The surface this binder covers, on a bacterial DUF4143 domain-containing protein, is built mostly from helices, with a few strand and loop residues alongside. It mixes leucines, valines and aromatic rings with charged side chains, several of them arginines.

Target sequence: MGRNTRLNFSSVTTLEKYIGHLKEAYLVYVLQRYSHKAAERSGAPKKIYLVDNGYVAAAAVQLSPGRGRLMENLVFGELLKAGFAPNRDLFYYKTRNGREVDFALRKGLKISSLVQVSYGFDVPGVKEREIKALLEAGGELACDKLTVVTWDYEETLDARGKEICFIPLWKWLVENRA

The starting design, a helical minibinder of 65 residues: MESIEEDLKIFVISKILSQLIDNSLKEKLSEEEAKKKFNRFMKFMFKNLDKKSVEEIEKIAKKFV

Backbone model:
């Protein structure tokens, strides 16, 4: 069974009632997996984000831990604000070996940037996992712009001749508003 | 469900944080000042995430902007 989040009618209905109670306008976005094959896109698990109408803030309806979900949501919202359209030039990606990259940004006919969001960067093994995922996805997609948005870690490192940029969330948020 | 309530809290926090970042840019805060405001806000929200309702989180978060 995939950890796929599909729209669960009871979950969506409950969420809509709660948002209605808060008297907030919101939009629901569905983010697809990037693939050249339409059947793979439509058949793959979808990620769901709730975004404030007029502002770019998102909540992922996924199994992610709360803090990691917050970071991923903030990055998604910022990408929308920057003009990336879901399922047109913004996707998630999963490699042939099953490694996931949170966001793949398309420019023209190719993925021009891969962005991973990592909350638990200081947990043993997490940094290596993030690097492996980005290198694998970058190789499959011929994408050299590899970014990890972290909680508070900043580094630029060279891995297998590719540059990986680690940038703290607060700094990434400020720089993308420019 | 726990995940739905958590999703709503994340939605509210994300909305207010977006305003906080916008305000920091308008005020032309230094990088260090912006980092401090961000860290203070996020630390406070994470401390209260499991202890407060969605409405309480919103009320508290709005005080930061």
């Amino acid at each position: 069974m995939g950890r796929n989040t599909r729209l669960n009618f009871s979950s969506v209905t409950t969420l809509e009632k709660y948002i209605g109670h808060l008297k907030e306008a919101y939009l629901v976005y569905v983010l697809q997996r990037y693939s050249h094959k339409a059947a793979e896109r439509s058949g793959a698990p979808k990620k769901i984000y709730l975004v404030d109408n007029g502002y770019v803030a998102a909540a992922a309806v996924q199994l992610s831990p709360g803090r990691g979900r917050l970071m991923e949501n903030l990055v998604f919202g910022e990408l929308l604000k920057a003009g990336f359209a879901p399922n047109r030039d913004l996707f998630y990606y999963k490699t042939r070996n099953g490694r996931e990259v949170d966001f793949a940004l398309r420019k023209g006919l190719k993925i021009s940037s891969l962005v991973q969001v990592s909350y638990g960067f200081d947990v043993p093994g997490v940094k290596e996992r993030e690097i492996k995922a980005l290198l694998e996805a970058g190789g499959e997609l011929a994408c050299d712009k590899l970014t990890v948005v972290t909680w508070d870690y900043e580094e630029t490192l060279d891995a297998r001749g590719k540059e990986i940029c680690f940038i703290p969330l607060w700094k990434w948020l400020v720089e993308n508003r420019a | 469900m726990e995940s739905i309530e958590e999703d709503l809290k994340i939605f509210v926090i994300s909305k207010i944080l977006s305003q906080l970042i916008d305000n920091s840019l308008k005020e032309k805060l230094s990088e260090e000042e912006a980092k401090k405001k961000f860290n203070r806000f996020m630390k406070f929200m994470f401390k209260n995430l499991d202890k407060k309702s969605v409405e309480e989180i919103e009320k508290i978060a709005k005080k930061f902007v």

All structures and binding effects here are computed rather than measured, so they may be mistaken. Each mutant is made from the best design so far, the incumbent, and compared with it.

The first mutant changes binder serine 14 to leucine, leucine 17 to tyrosine and lysine 35 to tryptophan, and is predicted to bind more weakly. It adds bulk to helices 1 and 2, but neither it nor the starting design can be placed reliably on the target, so contacts cannot explain the loss.

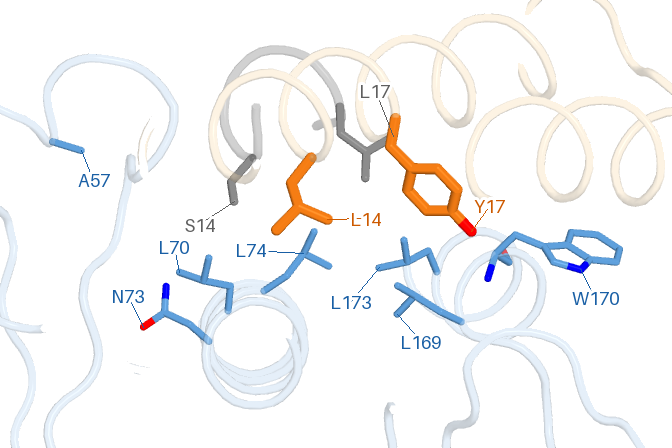
Serine 14 to leucine and leucine 17 to tyrosine, with old side chains in gray, new ones in orange, and target residues including Leu70, Asn73 and Leu74 in blue. Each close-up shows one of several predicted models, with close polar atoms joined by dashes; the text follows the consensus of the predictions, so the two can differ.

Changing isoleucine 4 to threonine, glutamine 19 to phenylalanine and isoleucine 21 to methionine leaves the prediction about level. These helix 1 substitutions produce no dependable binding geometry, and the starting design stays.

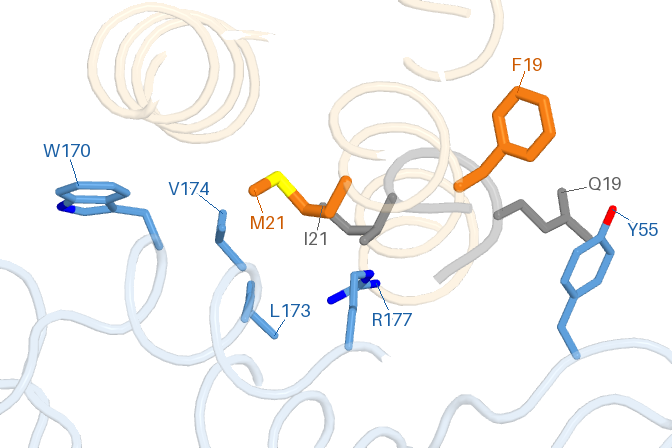
Isoleucine 21 to methionine and glutamine 19 to phenylalanine, with target Tyr55, Leu173, Val174 and Arg177.

Lysine 15 to alanine also scores about the same as the incumbent. Removing this positive charge from helix 1 is not enough to settle where the binder sits.

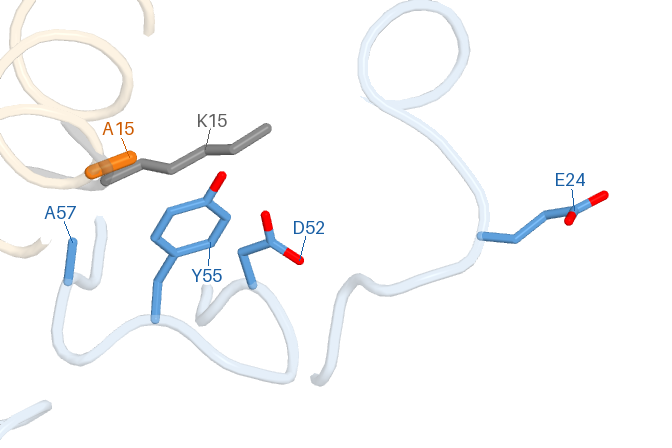
Lysine 15 to alanine, with target Glu24, Asp52, Tyr55 and Ala57.

A mutant combining isoleucine 4 to tyrosine, lysine 15 to phenylalanine and valine 54 to arginine underperforms in silico. Helix 1 gains aromatic rings and helix 3 a charge, but the placement remains uncertain and no single substitution can be blamed.

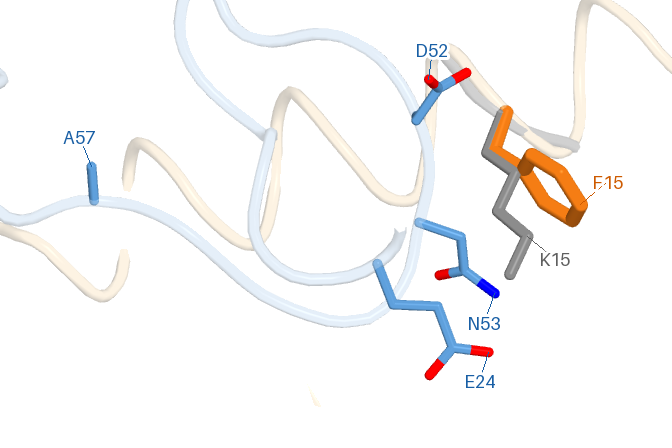
Lysine 15 to phenylalanine, with target Glu24, Asp52, Asn53 and Ala57.

Lysine 15 to glutamate with leucine 17 to alanine comes out ahead in the prediction, and both are carried forward. The binder now has a credible position, with its Ala17 against target Leu74. Binder Glu15 lies near target Asp52, a pairing of negative charges that should be unfavorable. One plausible reading is that the smaller residue at 17 lets helix 1 approach the target, although this mutant does not separate the two substitutions.

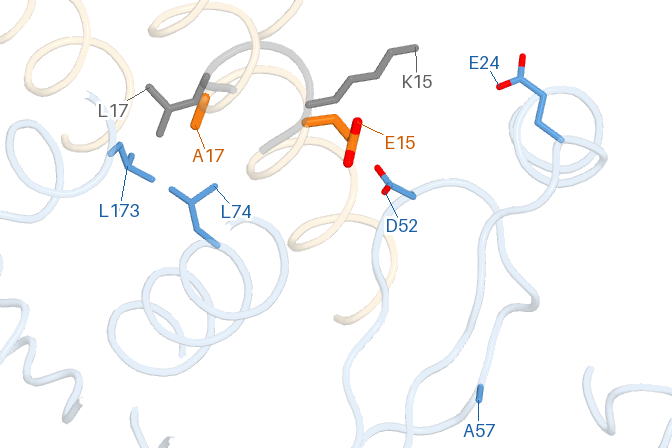
Lysine 15 to glutamate and leucine 17 to alanine, with target Asp52, Ala57, Leu74 and Leu173.

With alanine 34 to isoleucine, the binder is predicted to bind more tightly and becomes the incumbent. Alanine at this helix 2 position makes no lasting contact, whereas isoleucine reaches target Val174. Burying two branched hydrocarbon side chains against each other probably supplies the gain, even though binder Phe11 loses touch with target Tyr26.

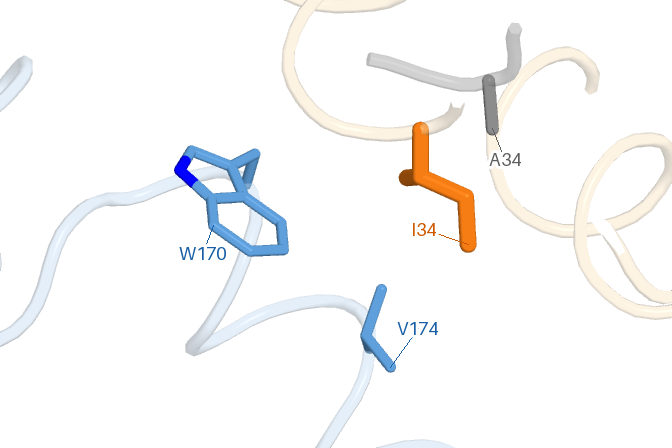
Alanine 34 to isoleucine, with target Trp170 and Val174.

Isoleucine 10 to alanine, serine 14 to alanine and isoleucine 34 to asparagine together score far below the incumbent. Before the change, binder Ile10 rests against target Arg69, Leu70 and Asn73, binder Ser14 hydrogen-bonds to target Asn73 and touches Leu74, and binder Ile34 meets target Val174. Afterward the binder has no reliable placement. Stripping hydrophobic surface from two helices along with a hydroxyl likely removes too much at once, though each share is unknown.

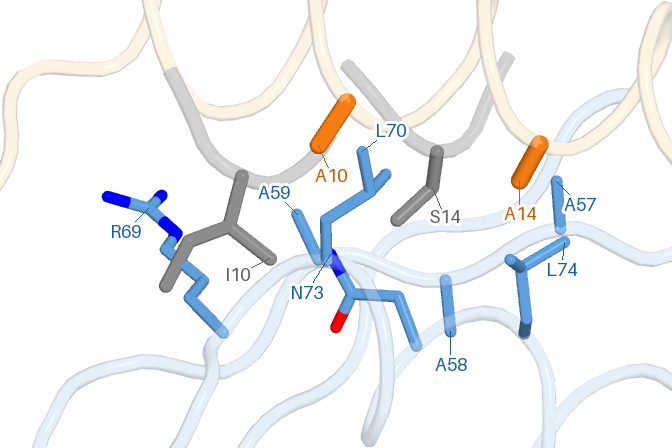
Isoleucine 10 to alanine and serine 14 to alanine, with target Arg69, Leu70, Asn73 and Leu74.

Glutamate 15 to arginine makes little difference to the prediction and is not kept. The side chain moves from target Tyr55 to Asp52, and the binder shifts, bringing its Leu8 to target Leu22 and its Phe11 to target Tyr26 and Val51. A positive charge near aspartate looks attractive, yet neither that nor the added contacts yields an advantage, suggesting that charge at 15 matters little.

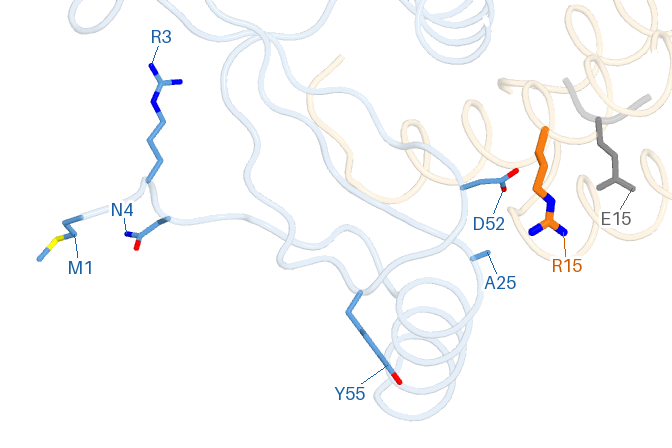
Glutamate 15 to arginine, with target Asp52 and Tyr55 among the residues drawn.

Alanine 17 to valine with phenylalanine 46 to leucine roughly ties the incumbent, which stays. Valine still touches target Leu74. On helix 2, leucine keeps the ring's contacts with target Arg67 and Trp151 but gives up Leu70 and Tyr119. As the binder repositions, its Phe11 reaches target Tyr55 while its Asn39 and Lys43 leave target Trp151, so gains and losses may cancel.

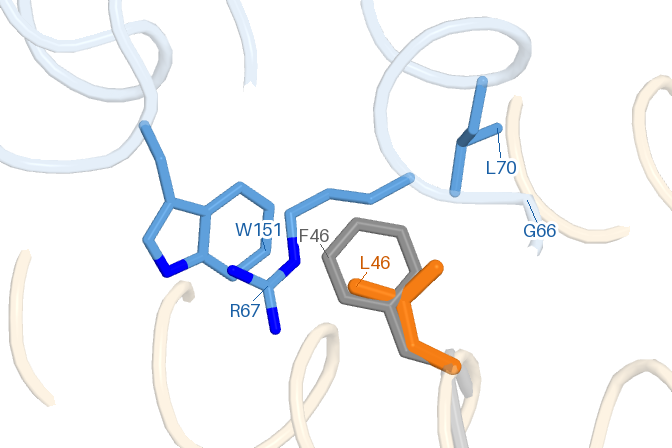
Phenylalanine 46 to leucine, with the old binder overlaid on the new pose beside target Gly66, Arg67, Leu70 and Trp151.

Lysine 35 to tyrosine is disfavored by the calculation. Both side chains lie against target Trp170, but with tyrosine the binder moves and its Asn39 and Lys43 part from target Trp151. Lysine's flexible hydrocarbon stem may already suit the tryptophan, leaving a rigid ring little to add.

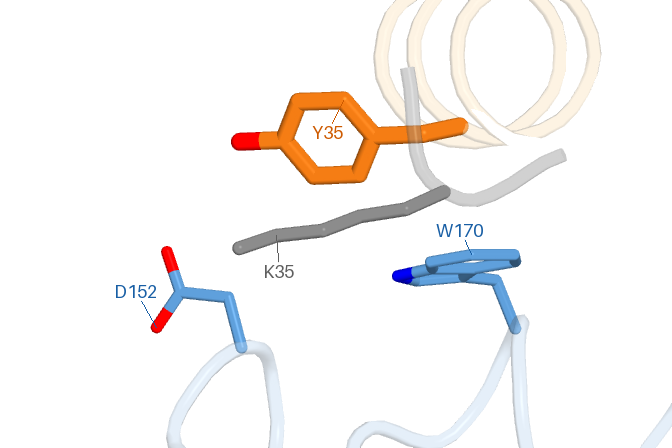
Lysine 35 to tyrosine, with target Asp152 and Trp170.

Serine 14 to tryptophan with glutamate 31 to valine is predicted to bind much more weakly. In the incumbent, Ser14 sits against target Asn73 and Leu74, and Glu31 on helix 2 touches target Trp170; the mutant cannot be positioned with confidence. A large indole in a space that fits serine is the likelier culprit, but the valine is not tested alone.

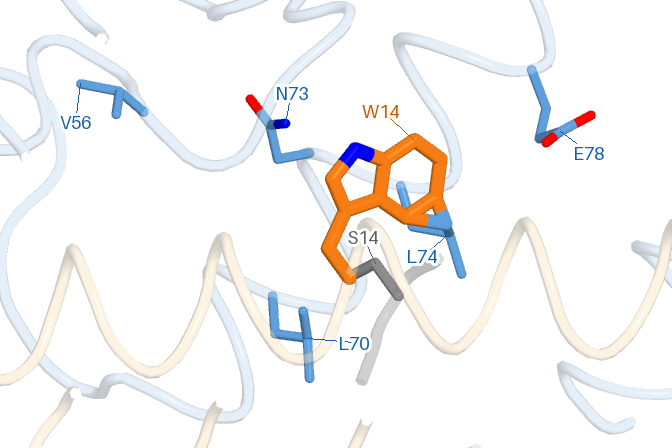
Serine 14 to tryptophan, with target Val56, Leu70, Asn73, Leu74 and Glu78.

The mutant with phenylalanine 38 to isoleucine and lysine 43 to glutamine comes out behind in the prediction. On helix 2, Phe38 spans target Leu169, Trp170 and Leu173, while isoleucine reaches only Trp170. Glutamine preserves the contact with target Trp151. The binder also shifts, separating its Ser14 from target Leu74 and its Ile21 from target Val174. Poorer coverage of the hydrophobic patch by residue 38 is a reasonable, unproven explanation.

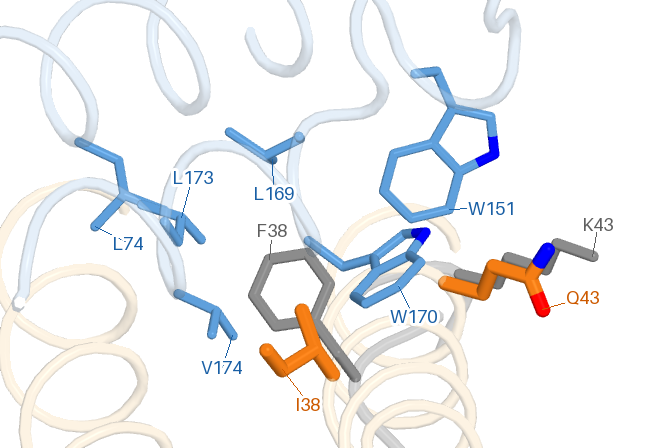
Phenylalanine 38 to isoleucine and lysine 43 to glutamine, with target Trp151, Leu169, Trp170 and Leu173.

Phenylalanine 11 to glutamine, glutamate 31 to glutamine and glutamate 58 to aspartate score on a par with the incumbent and are dropped. Binder residue 11 trades contacts with target Asp52 and Ala57 for packing and a hydrogen bond with Tyr26, perhaps an even exchange. Binder residue 31 stays on target Trp170, and residue 58, on helix 3, has no persistent partner in either form.

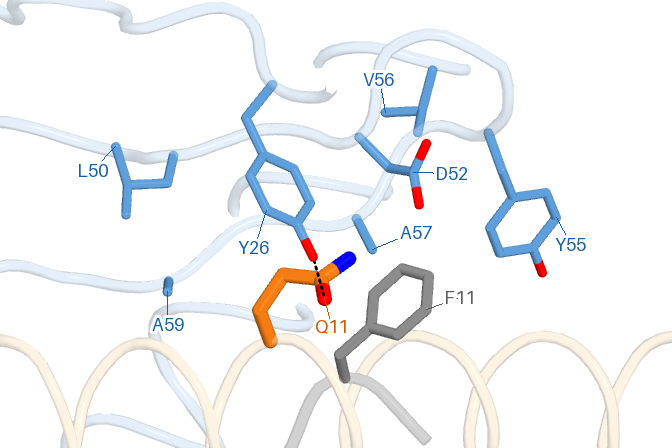
Phenylalanine 11 to glutamine, with target Tyr26, Asp52 and Ala57.

Changing isoleucine 4 to leucine, serine 18 to asparagine and phenylalanine 38 to tryptophan gives a mutant predicted to bind far more tightly, and all three are carried forward. Leu4 reaches target Ile19, where isoleucine had no consistent contact. On helix 1, Ser18 hydrogen-bonded to target Lys81 and Arg177; Asn18 keeps Arg177 and exchanges Lys81 for Val56, touching it and bonding to its backbone. An amide can both donate and accept hydrogen bonds, which suits such bridging. Binder Trp38 covers the same target Leu169, Trp170 and Leu173 as phenylalanine, with a broader ring.

The binder also resettles. Its Ile10 gains target Gly66 and its Phe11 gains target Leu22 and Tyr26, while its Ser14 loses the bond to target Asn73 and its Asn39 and Lys43 leave target Trp151. The credit belongs to the substitutions as a group.

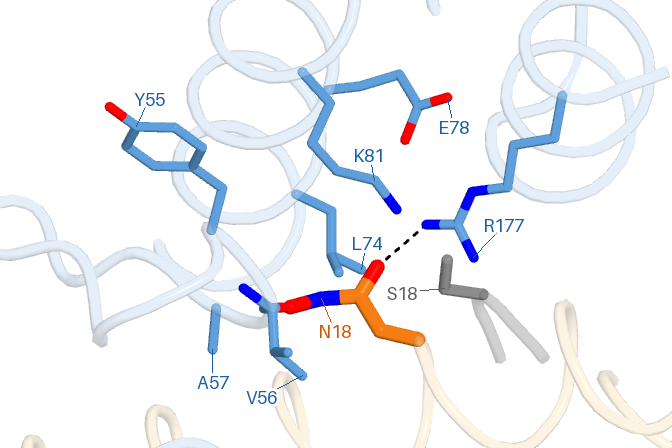
Serine 18 to asparagine, with target Val56, Lys81 and Arg177.

Glutamate 31 to leucine is neither favored nor disfavored by the calculation, so glutamate stays. Leucine still lies on target Trp170 and removes a negative charge near target Glu175, and binder Leu4 gains target Leu15. Those benefits may be offset, since binder Glu6 loses its salt bridge to target Arg69 and binder Phe11 leaves target Tyr26.

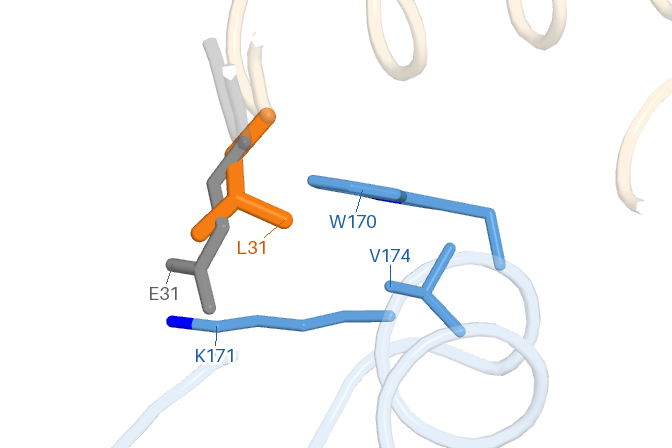
Glutamate 31 to leucine, with target Trp170, Lys171 and Val174.

Alanine 17 to isoleucine underperforms badly in silico. Alanine only grazes target Leu74, while isoleucine presses on both Leu70 and Leu74, and the binder moves. Its Ile10 loses target Gly66, its Phe11 trades target Leu22 for Asp52, and its Trp38 trades target Leu173 for Trp151. The larger side chain seems to act as a wedge, gaining local contact at the expense of the wider fit.

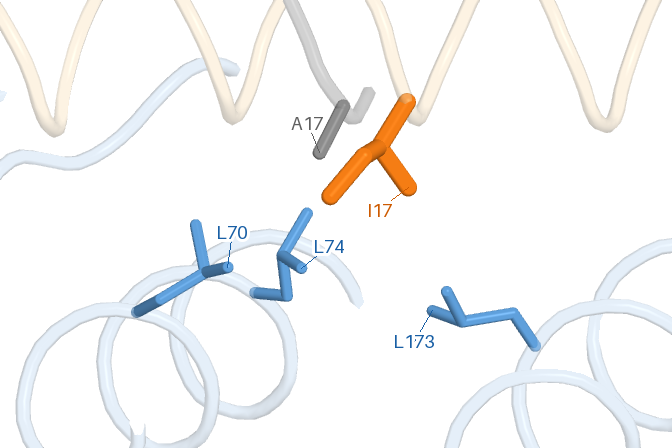
Alanine 17 to isoleucine, with target Leu70, Leu74 and Leu173.

Alanine 17 to valine likewise scores far below the incumbent. Valine bears on target Leu74 and the binder shifts, bringing its Trp38 and Phe46 to target Trp151 but breaking the salt bridge between its Glu6 and target Arg69. Valine was tolerated earlier, alongside leucine at 46 and in a different incumbent. The room available at 17 therefore appears to depend on the rest of the interface.

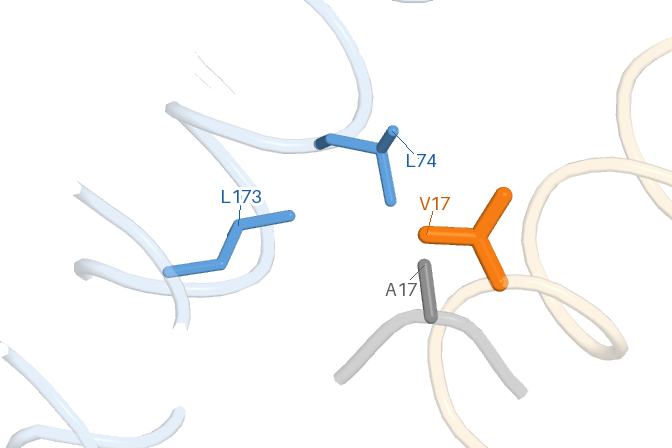
Alanine 17 to valine, with target Leu74 and Leu173.

Isoleucine 10 to threonine with isoleucine 21 to valine is predicted to bind more weakly. Threonine keeps target Leu70 but loses Gly66 and Arg69, whereas valine retains target Leu173, Val174 and Arg177. The contacts point toward the smaller, more polar residue at 10, though trimming residue 21 may also cost something.

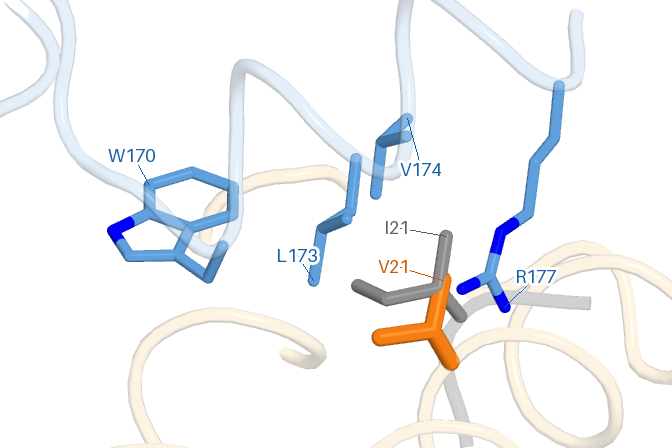
Isoleucine 21 to valine, with target Trp170, Leu173, Val174 and Arg177.

The best design overall carries isoleucine 4 to leucine, lysine 15 to glutamate, leucine 17 to alanine, serine 18 to asparagine, alanine 34 to isoleucine and phenylalanine 38 to tryptophan. Its interface is modelled with confidence, and it is predicted to bind far more tightly than the start.

Final sequence: MESLEEDLKIFVISEIANQLIDNSLKEKLSEEEIKKKWNRFMKFMFKNLDKKSVEEIEKIAKKFV

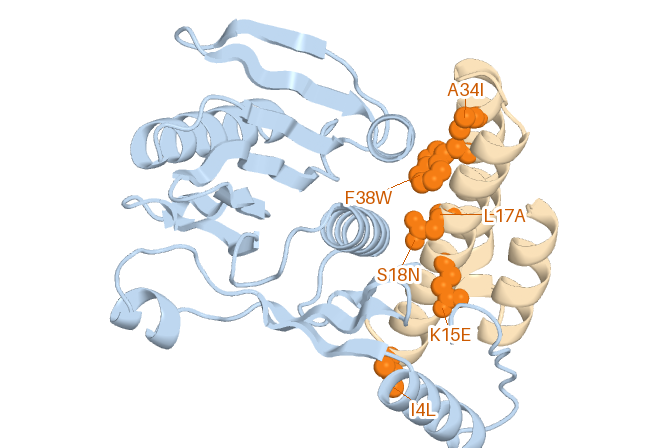
The final complex, with the target in pale blue, the binder in pale orange, and side chains that differ from the start as orange spheres.

Against this target, the predictions favor two helices that present hydrophobic side chains of well-matched size. On binder helix 1, Ile10 covers target Gly66, Arg69 and Leu70, while binder Leu4, Leu8 and Phe11 meet the target stretch from Tyr18 to Tyr26. The target patch from Leu169 to Val174 takes branched hydrophobic residues at binder positions 21 and 34 and a large aromatic at 38. Of these, only isoleucine at 34 has its benefit shown in isolation.

Polar contacts complete the modelled interface. Binder Asn18 links the backbone of target Val56 to Arg177, binder Glu6 and Asp7 pair with target Arg69, and binder Asp22 pairs with target Arg177. Binder positions 15 and 31 accept some quite different side chains with little predicted effect.

The calculations favor keeping binder positions 14 and 17 small, as serine and alanine, where they face target Leu74. They argue against added bulk at 17 in the final interface and against tyrosine at 35 and, on the less direct evidence of combined substitutions, against enlarging 14 or shrinking the hydrophobic residues at 10 and 38.